# Nanobody substitutions against a DUF3343 domain

A positively charged lysine sits on a strand of the DUF3343 domain-containing protein from a Spirochaetota bacterium, within a site that also offers valines, polar loops and the start of a helix. This protein is the target, and the binder is a nanobody (VHH).

Target sequence: MNYYLLLLPSVHDVMKAEKILLNAGVNLNVIATPREISHNCGVVIRFESSNLHKLLALLEELPVEKKVFKKVDDNVYVEVIQE

Starting nanobody: QVQLQESGGGLVQAGGSLRLSCAASGSNFRILSMGWYRQAPGKEREFVAGIEDDGSTDYADSVKGRFTISRDNAKNTVYLQMNSLKPEDTAVYYCAVLALRPPSSGGRLLKAYFYWGQGTQVTVSS

Co-folded model of the target and the binder:
Amino acid sequence: MNYYLLLLPSVHDVMKAEKILLNAGVNLNVIATPREISHNCGVVIRFESSNLHKLLALLEELPVEKKVFKKVDDNVYVEVIQE
Amino acid sequence: QVQLQESGGGLVQAGGSLRLSCAASGSNFRILSMGWYRQAPGKEREFVAGIEDDGSTDYADSVKGRFTISRDNAKNTVYLQMNSLKPEDTAVYYCAVLALRPPSSGGRLLKAYFYWGQGTQVTVSS
């Protein structure tokens, strides 16, 4: 399965982002943060690559730090650098 | 760095076909995904089709069944076969590539960057 992860600073931010994205019809899953990723929040948003730019545009109304990772191999994640 | 060369755009009658190509060149990079976006006048850029390094593909609902994305890994080239074209498909089509650049020796954090083509015009007349 080809997927990306959105990392946000807190569970509150994840829940708020989830509501924004679902209201806009973006398919997503909230999953446990993979052990390979060092992050303060225990949950992340998983989504498909086709939604990346739409997701980021929609979440401009949520002014928090956002990190995106792509799963490359088993247990290997790469940070996707915006701009 | 990574440079993208797009080709294959043009004018075609409704019901016709076009094949877009985008070749990625440069040194010291690994392509993680390649795709196509389009932007019609007065509209925002929208996703059209993508292909990931594991070969999986995805399409916007508006083009499913009509467009096919494929790639030639030996040439670092992605193709978009556009069939049954409609006037609504008229747009500038942009190639996009997500490419991993390995860190210098000893680096632990892997980072990937988006690269964009200049765009190629596709015009579908009724």

Residues are numbered sequentially along each chain, not by an antibody scheme. All structures and binding effects are computed rather than measured. Each variant is built from and compared with the reference, the best design up to that point.

## 1. p.Glu52Leu, p.Asp53Gln and p.Phe114His

With p.Glu52Leu, p.Asp53Gln and p.Phe114His, the nanobody is expected to be a much weaker binder. In the reference, both CDR2 acids form salt bridges with target Lys70, and Glu52 hydrogen-bonds to target Asn2, Tyr4 and Ser49. Phe114 in CDR3 rests against target Leu52, His53 and Val80. The variant sacrifices both charges and some hydrophobicity, but it yields no reliable pose and the effects cannot be separated.

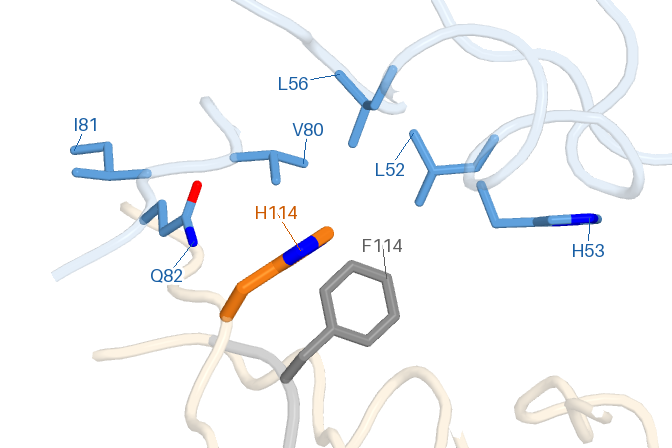
The p.Phe114His substitution near target Leu52, His53 and Val80, with the old side chain gray, the new one orange and target residues blue. Throughout, dashed lines are the polar contacts of just the one model drawn; the text goes by what most predictions agree on, which may be fewer bonds.

## 2. p.Leu32Trp and p.Phe114Leu

Combining p.Leu32Trp and p.Phe114Leu is predicted to weaken binding greatly. Leu32 in CDR1 normally lies against target Lys70 and Val72, where tryptophan may be too bulky. Leucine at 114 also offers target Leu52, His53 and Val80 less surface than phenylalanine. Without a dependable modelled complex, either explanation remains possible.

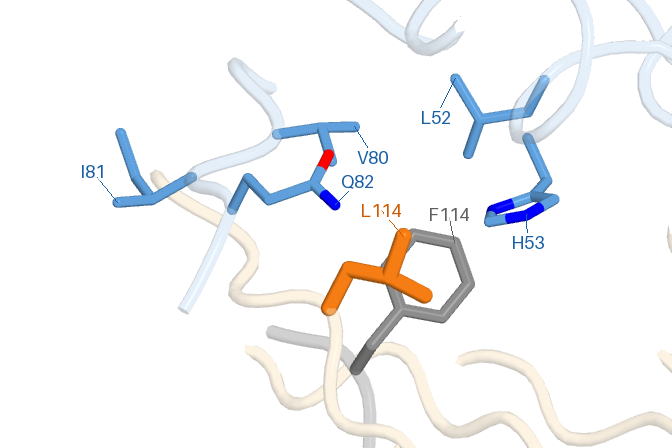
The p.Phe114Leu substitution beside target Leu52, His53 and Val80.

## 3. p.Leu32Tyr and p.Leu110His

The variant carrying p.Leu32Tyr and p.Leu110His scores far below the reference. Again a ring replaces the leucine beside target Lys70 and Val72. In CDR3, Leu110 covers target Val78 and pairs its backbone with target Glu79, a setting that may suit polar histidine poorly. The binding mode is uncertain, so neither substitution can be singled out.

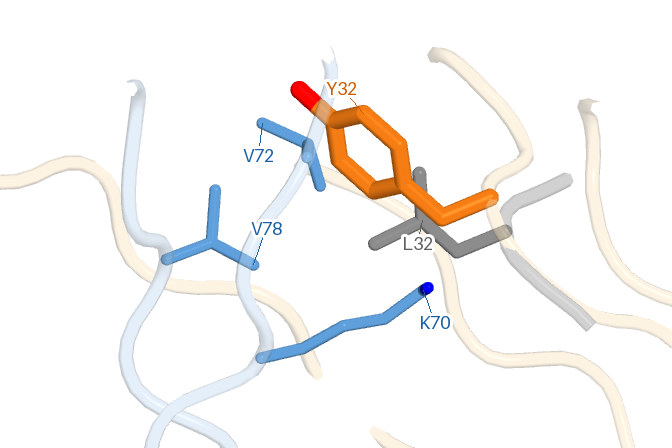
The p.Leu32Tyr substitution near target Lys70, Val72 and Val78.

## 4. p.Glu52Gly

On its own, p.Glu52Gly is expected to reduce affinity. Glycine cannot reproduce the glutamate's hydrogen bonds or its salt bridge to target Lys70, and only grazes target Ser49 and Ser50. The nanobody shifts, with framework Phe47 moving from target Ser50 to His53 and Lys54. The new contacts apparently do not compensate for the lost polar network.

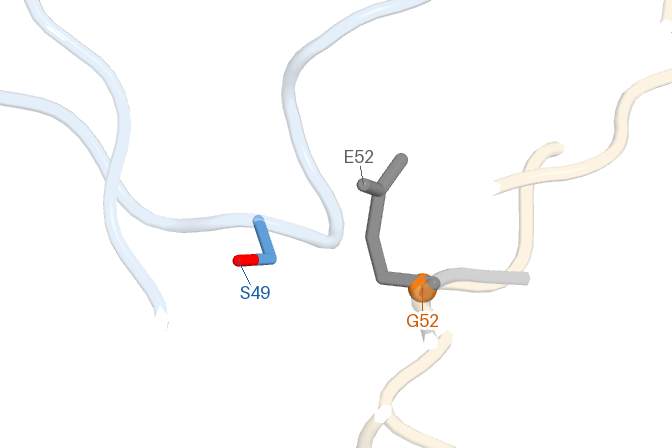
The p.Glu52Gly substitution near target Ser49, with the old binder laid onto the new pose.

## 5. p.Ser56Leu, p.Asp58Arg and p.Tyr113Trp

Together, p.Ser56Leu, p.Asp58Arg and p.Tyr113Trp leave predicted binding about unchanged. In CDR2, Leu56 adds packing against target Met1 and Asn2. Arg58 turns an unfavorable proximity to target Glu48 into a salt bridge, but gives up the contact with target Ser50. Trp113 in CDR3 meets target Ile81, as tyrosine does. Binder Glu52 loses hydrogen bonds and Asp53 its salt bridge, so gains and losses may cancel. The reference is retained.

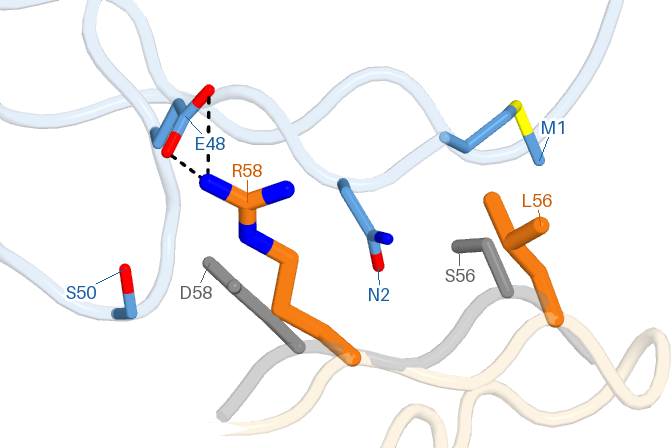
The p.Asp58Arg and p.Ser56Leu substitutions with target Met1, Asn2, Glu48 and Ser50.

## 6. p.Leu98Asn

The substitution p.Leu98Asn is predicted to weaken binding. Leu98 in CDR3 packs against target Tyr4 and Val80, which the polar asparagine scarcely reaches. Binder Lys111 gains a salt bridge to target Glu79, but CDR2 loses bonds to target Tyr4, Ser49 and Lys70. The leucine probably both covers a hydrophobic patch and helps position the neighboring loop.

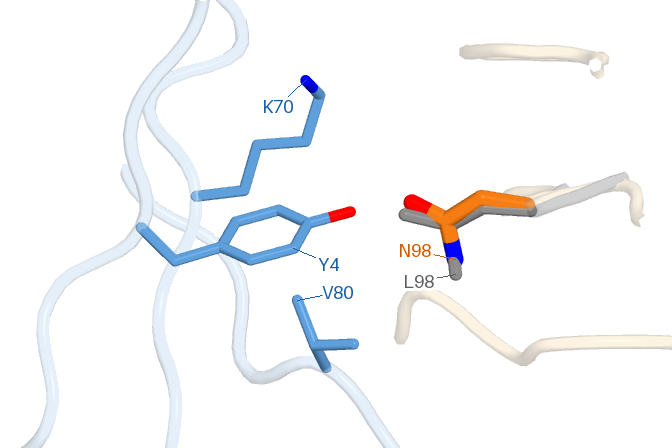
The p.Leu98Asn substitution among target Tyr4, Lys70 and Val80.

## 7. p.Glu52Met

A nanobody bearing p.Glu52Met is expected to be a weaker binder. Methionine is long enough to touch target Asn2 and Lys70, but makes none of the glutamate's polar bonds, and binder Asp53 also loses its salt bridge. Taken with the glycine variant, this suggests that position 52 needs the carboxylate as well as the reach.

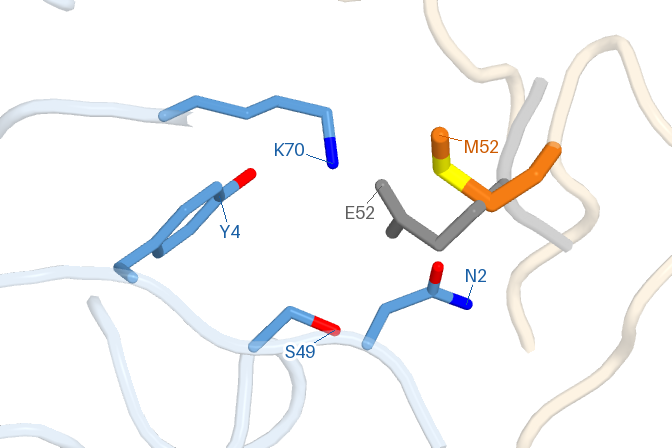
The p.Glu52Met substitution with target Asn2, Tyr4, Ser49 and Lys70.

## 8. p.Ala112His

Introducing p.Ala112His is expected to reduce affinity sharply. Ala112 in CDR3 forms backbone hydrogen bonds with target Glu79 and Ile81, as a strand does along the edge of a sheet. Such close pairing may leave no room for a ring, although the variant gives no trustworthy pose in which to check this.

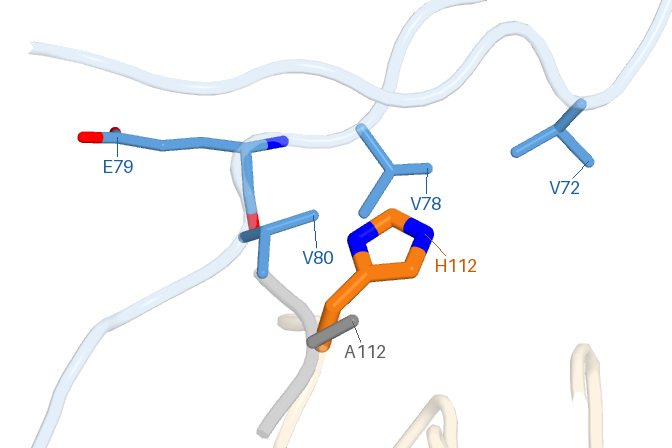
The p.Ala112His substitution near target Val72, Val78, Glu79 and Val80, with the variant laid onto the earlier design's pose.

## 9. p.Leu100Tyr

The p.Leu100Tyr variant scores above the reference. Leucine at this CDR3 position contacts only target Val78, whereas tyrosine spans Val72 and Val78, probably burying more hydrophobic surface. The pose also shifts: binder Leu32 leaves target Val72, binder Phe47 moves to target His53, and binder Asp54 hydrogen-bonds to target Ser49. This variant becomes the reference.

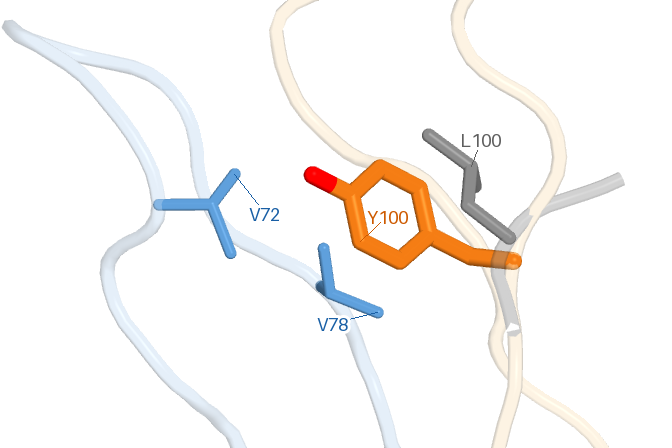
The p.Leu100Tyr substitution beside target Val72 and Val78.

## 10. p.Leu32Val, p.Gly50Asp and p.Phe114Tyr

Adding p.Leu32Val, p.Gly50Asp and p.Phe114Tyr is predicted to strengthen binding. The smaller Val32 rests on target Lys70, whereas leucine in the reference touches Val78. Asp50 in CDR2 makes a hydrogen bond to target His53 that glycine lacks, while binder Tyr37 loses its own. Tyr114 meets target His53 and Val80 more lightly than phenylalanine. Binder Glu52 also regains bonds to target Asn2 and Lys70, which may contribute. No substitution can be credited alone, and all three are carried forward.

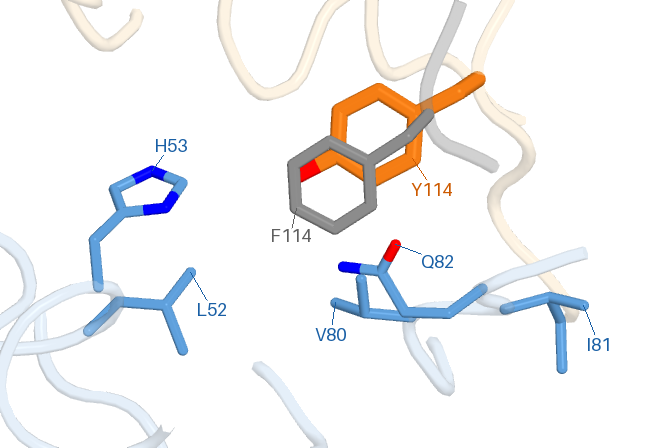
The p.Phe114Tyr substitution near target His53, Val80 and Ile81.

## 11. p.Tyr100Gln, p.Gly107Ile and p.Ala112Val

With p.Tyr100Gln, p.Gly107Ile and p.Ala112Val in CDR3, the design is expected to be a far weaker binder. Glutamine removes the ring covering target Val72 and Val78. Isoleucine replaces a flexible glycine that skims target Val76, and valine adds bulk where Ala112 fits against target Val78. Any of these could disturb the loop, and the model cannot place the variant with confidence.

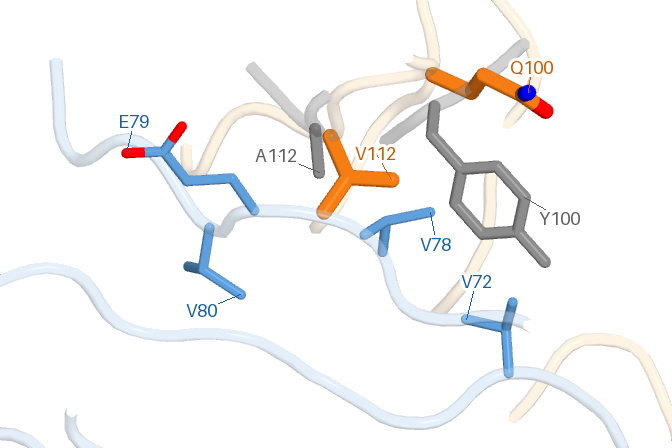
The p.Ala112Val and p.Tyr100Gln substitutions near target Val72, Val78, Glu79 and Val80.

## 12. p.Asp58Glu and p.Gly107Ala

The pair p.Asp58Glu and p.Gly107Ala is expected to enhance affinity. Asp58 merely touches target Ser50. Longer by a methylene group, Glu58 lies along target Ser50 to His53 and hydrogen-bonds to the backbone of Leu52, His53 and Lys54, as well as the His53 side chain. The first turn of a helix exposes amide groups that suit a carboxylate well. Binder Tyr37 regains its bond to target His53 as Asp50 loses its own.

Ala107, like glycine, only brushes target Val76. Glu58 is thus the likelier cause, though it is not tested alone. Both substitutions enter the reference.

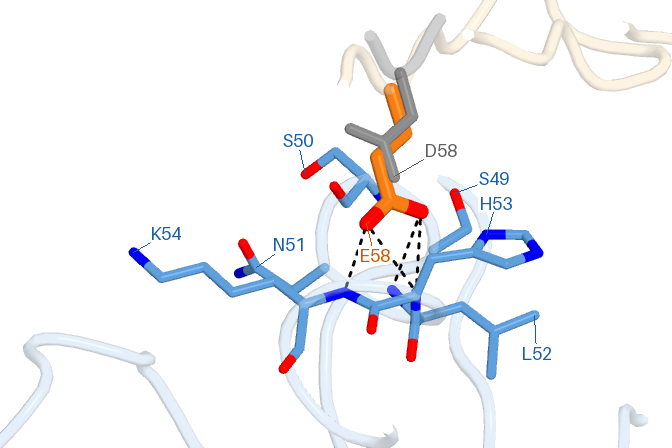
The p.Asp58Glu substitution alongside target residues Ser49 through Lys54.

## 13. p.Asp54Glu, p.Leu109Pro and p.Leu110Gly

The combination of p.Asp54Glu, p.Leu109Pro and p.Leu110Gly scores far below the reference. Glu54 in CDR2 reaches target Lys70 but abandons the aspartate's hydrogen bonds to target Asn2. In CDR3, Pro109 gives up leucine's packing on target Phe69 and Tyr77. Gly110 loses both the packing on target Val76 and Val78 and the backbone pairing with Tyr77 and Glu79. Proline and glycine are poor strand formers, so an added salt bridge probably cannot offset the loosened loop.

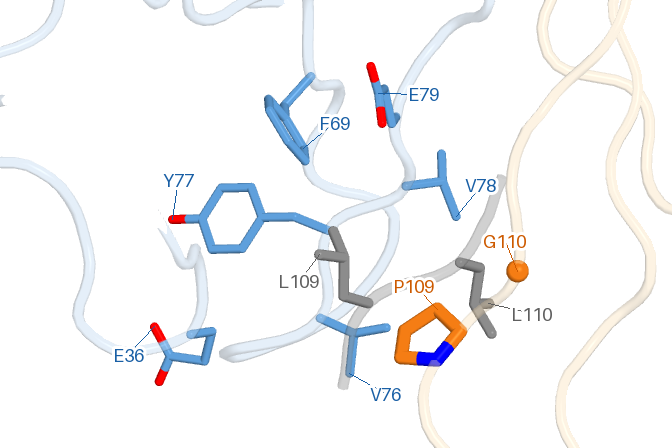
The p.Leu110Gly and p.Leu109Pro substitutions near target Phe69 and Val76 through Glu79.

## 14. p.Val32Ala, p.Glu58Met and p.Tyr113Trp

Applying p.Val32Ala, p.Glu58Met and p.Tyr113Trp is predicted to weaken binding. Ala32 still touches target Lys70, and Trp113 still meets target Ile81. Met58, however, leaves the helix to lie against target Asn2, Glu48 and Ser50, and binder Tyr37 and Phe47 lose contact with target His53. Losing the glutamate's hydrogen bonds is the most plausible cause.

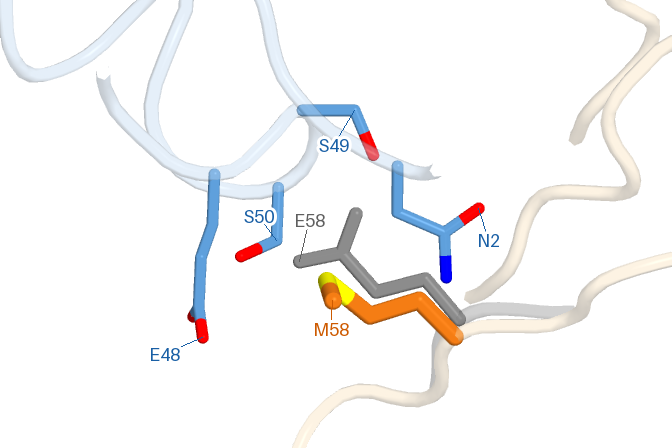
The p.Glu58Met substitution near target Asn2, Glu48 and Ser50, with the old binder laid onto the new pose.

## 15. p.Glu58Leu, p.Tyr100Trp and p.Arg108His

Affinity is expected to fall steeply with p.Glu58Leu, p.Tyr100Trp and p.Arg108His. Leu58 touches only target Ser50 and has no side-chain oxygen to offer the helix. Trp100 still spans target Val72 and Val78. In CDR3, His108 makes no lasting contact, whereas arginine forms a salt bridge with target Glu36 and pairs its backbone with target Tyr77. Simultaneous losses in CDR2 and CDR3 may explain the size of the effect.

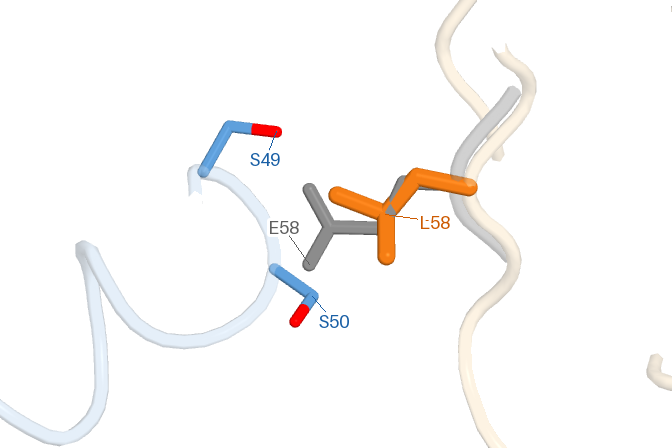
The p.Glu58Leu substitution near target Ser49 and Ser50, with the old binder laid onto the new pose.

## 16. p.Asp50Ser and p.Arg108Met

A variant with p.Asp50Ser and p.Arg108Met scores about level with the reference. Serine, like aspartate, only grazes target His53. Met108 forgoes the salt bridge but keeps the packing on target Glu36 and the backbone bond to target Tyr77. Compared with the histidine variant, this hints that these contacts matter more than the charge. The reference stays in place.

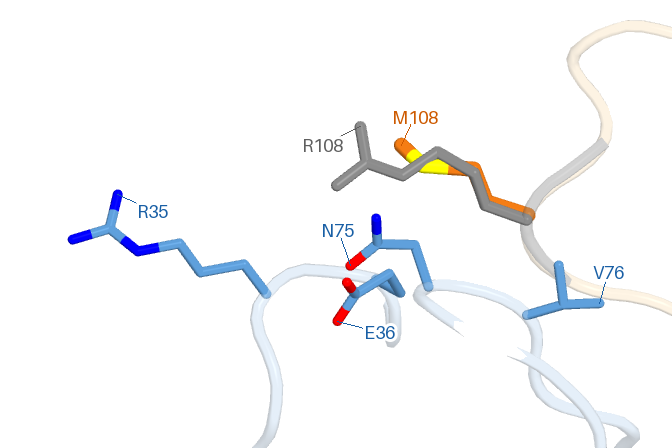
The p.Arg108Met substitution near target Arg35, Glu36, Asn75 and Val76.

## 17. p.Val32Asp, p.Asp53Ser and p.Tyr113Trp

The design with p.Val32Asp, p.Asp53Ser and p.Tyr113Trp is expected to be a weaker binder than the reference. Asp32 gains a salt bridge to target Lys70, but Ser53 loses the aspartate's bonds to both that lysine and target Asn2. Trp113 remains on target Ile81, while binder Tyr114 and Trp116 leave target Glu83. An acid in CDR1 may not replace the one in CDR2, although the substitutions are not separated.

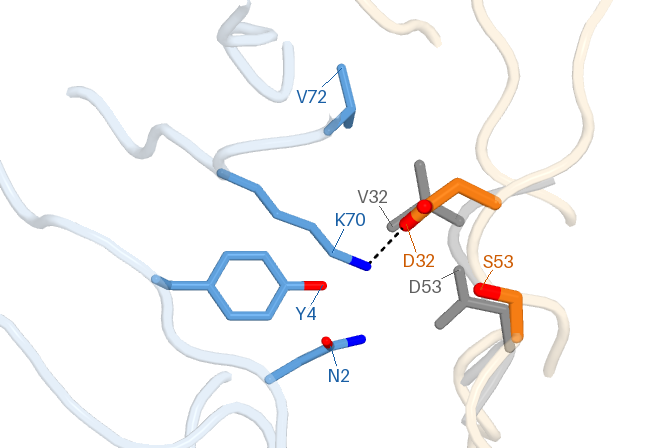
The p.Val32Asp and p.Asp53Ser substitutions with target Asn2, Tyr4, Lys70 and Val72.

## What the predictions favor

The best design overall is variant 12, which carries p.Leu32Val, p.Gly50Asp, p.Asp58Glu, p.Leu100Tyr, p.Gly107Ala and p.Phe114Tyr. It is expected to be a much stronger binder than the starting nanobody, and its interface is modelled with confidence.

Final nanobody: QVQLQESGGGLVQAGGSLRLSCAASGSNFRIVSMGWYRQAPGKEREFVADIEDDGSTEYADSVKGRFTISRDNAKNTVYLQMNSLKPEDTAVYYCAVLAYRPPSSGARLLKAYYYWGQGTQVTVSS

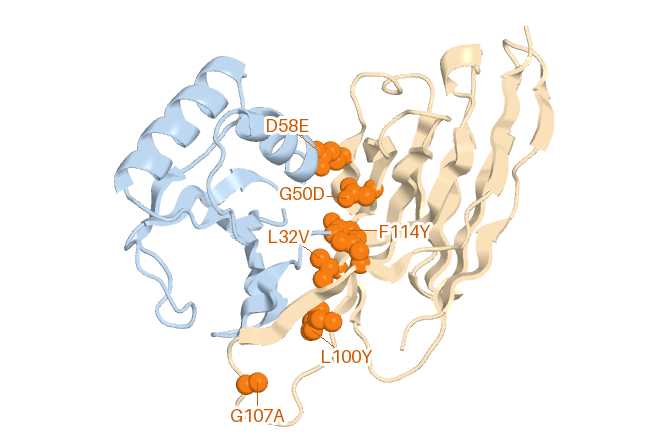
The final complex, with the target pale blue, the binder pale orange and side chains that differ from the start as orange spheres.

The predictions favor an acidic CDR2. Binder Glu52, Asp53 and Asp54 engage the target's Asn2, Tyr4 and Lys70 region, while Glu58 has the length and charge to meet the start of the helix bearing target His53. In CDR3, they favor hydrophobic cover for the target's strands: Leu98 on Val80, Tyr100 across Val72 and Val78, and Leu109 and Leu110 over Phe69 and Val76 to Val78. Backbone pairing through binder positions 108, 110 and 112 completes this face, with a small alanine at 112. The charges at binder positions 50 and 108 appear dispensable.

Single substitutions argue against glycine or methionine at binder position 52, asparagine at 98 and histidine at 112. Combined variants argue, less directly, against large rings at 32, nonpolar residues at 58, loss of the acid at 53, and proline or glycine at 109 and 110.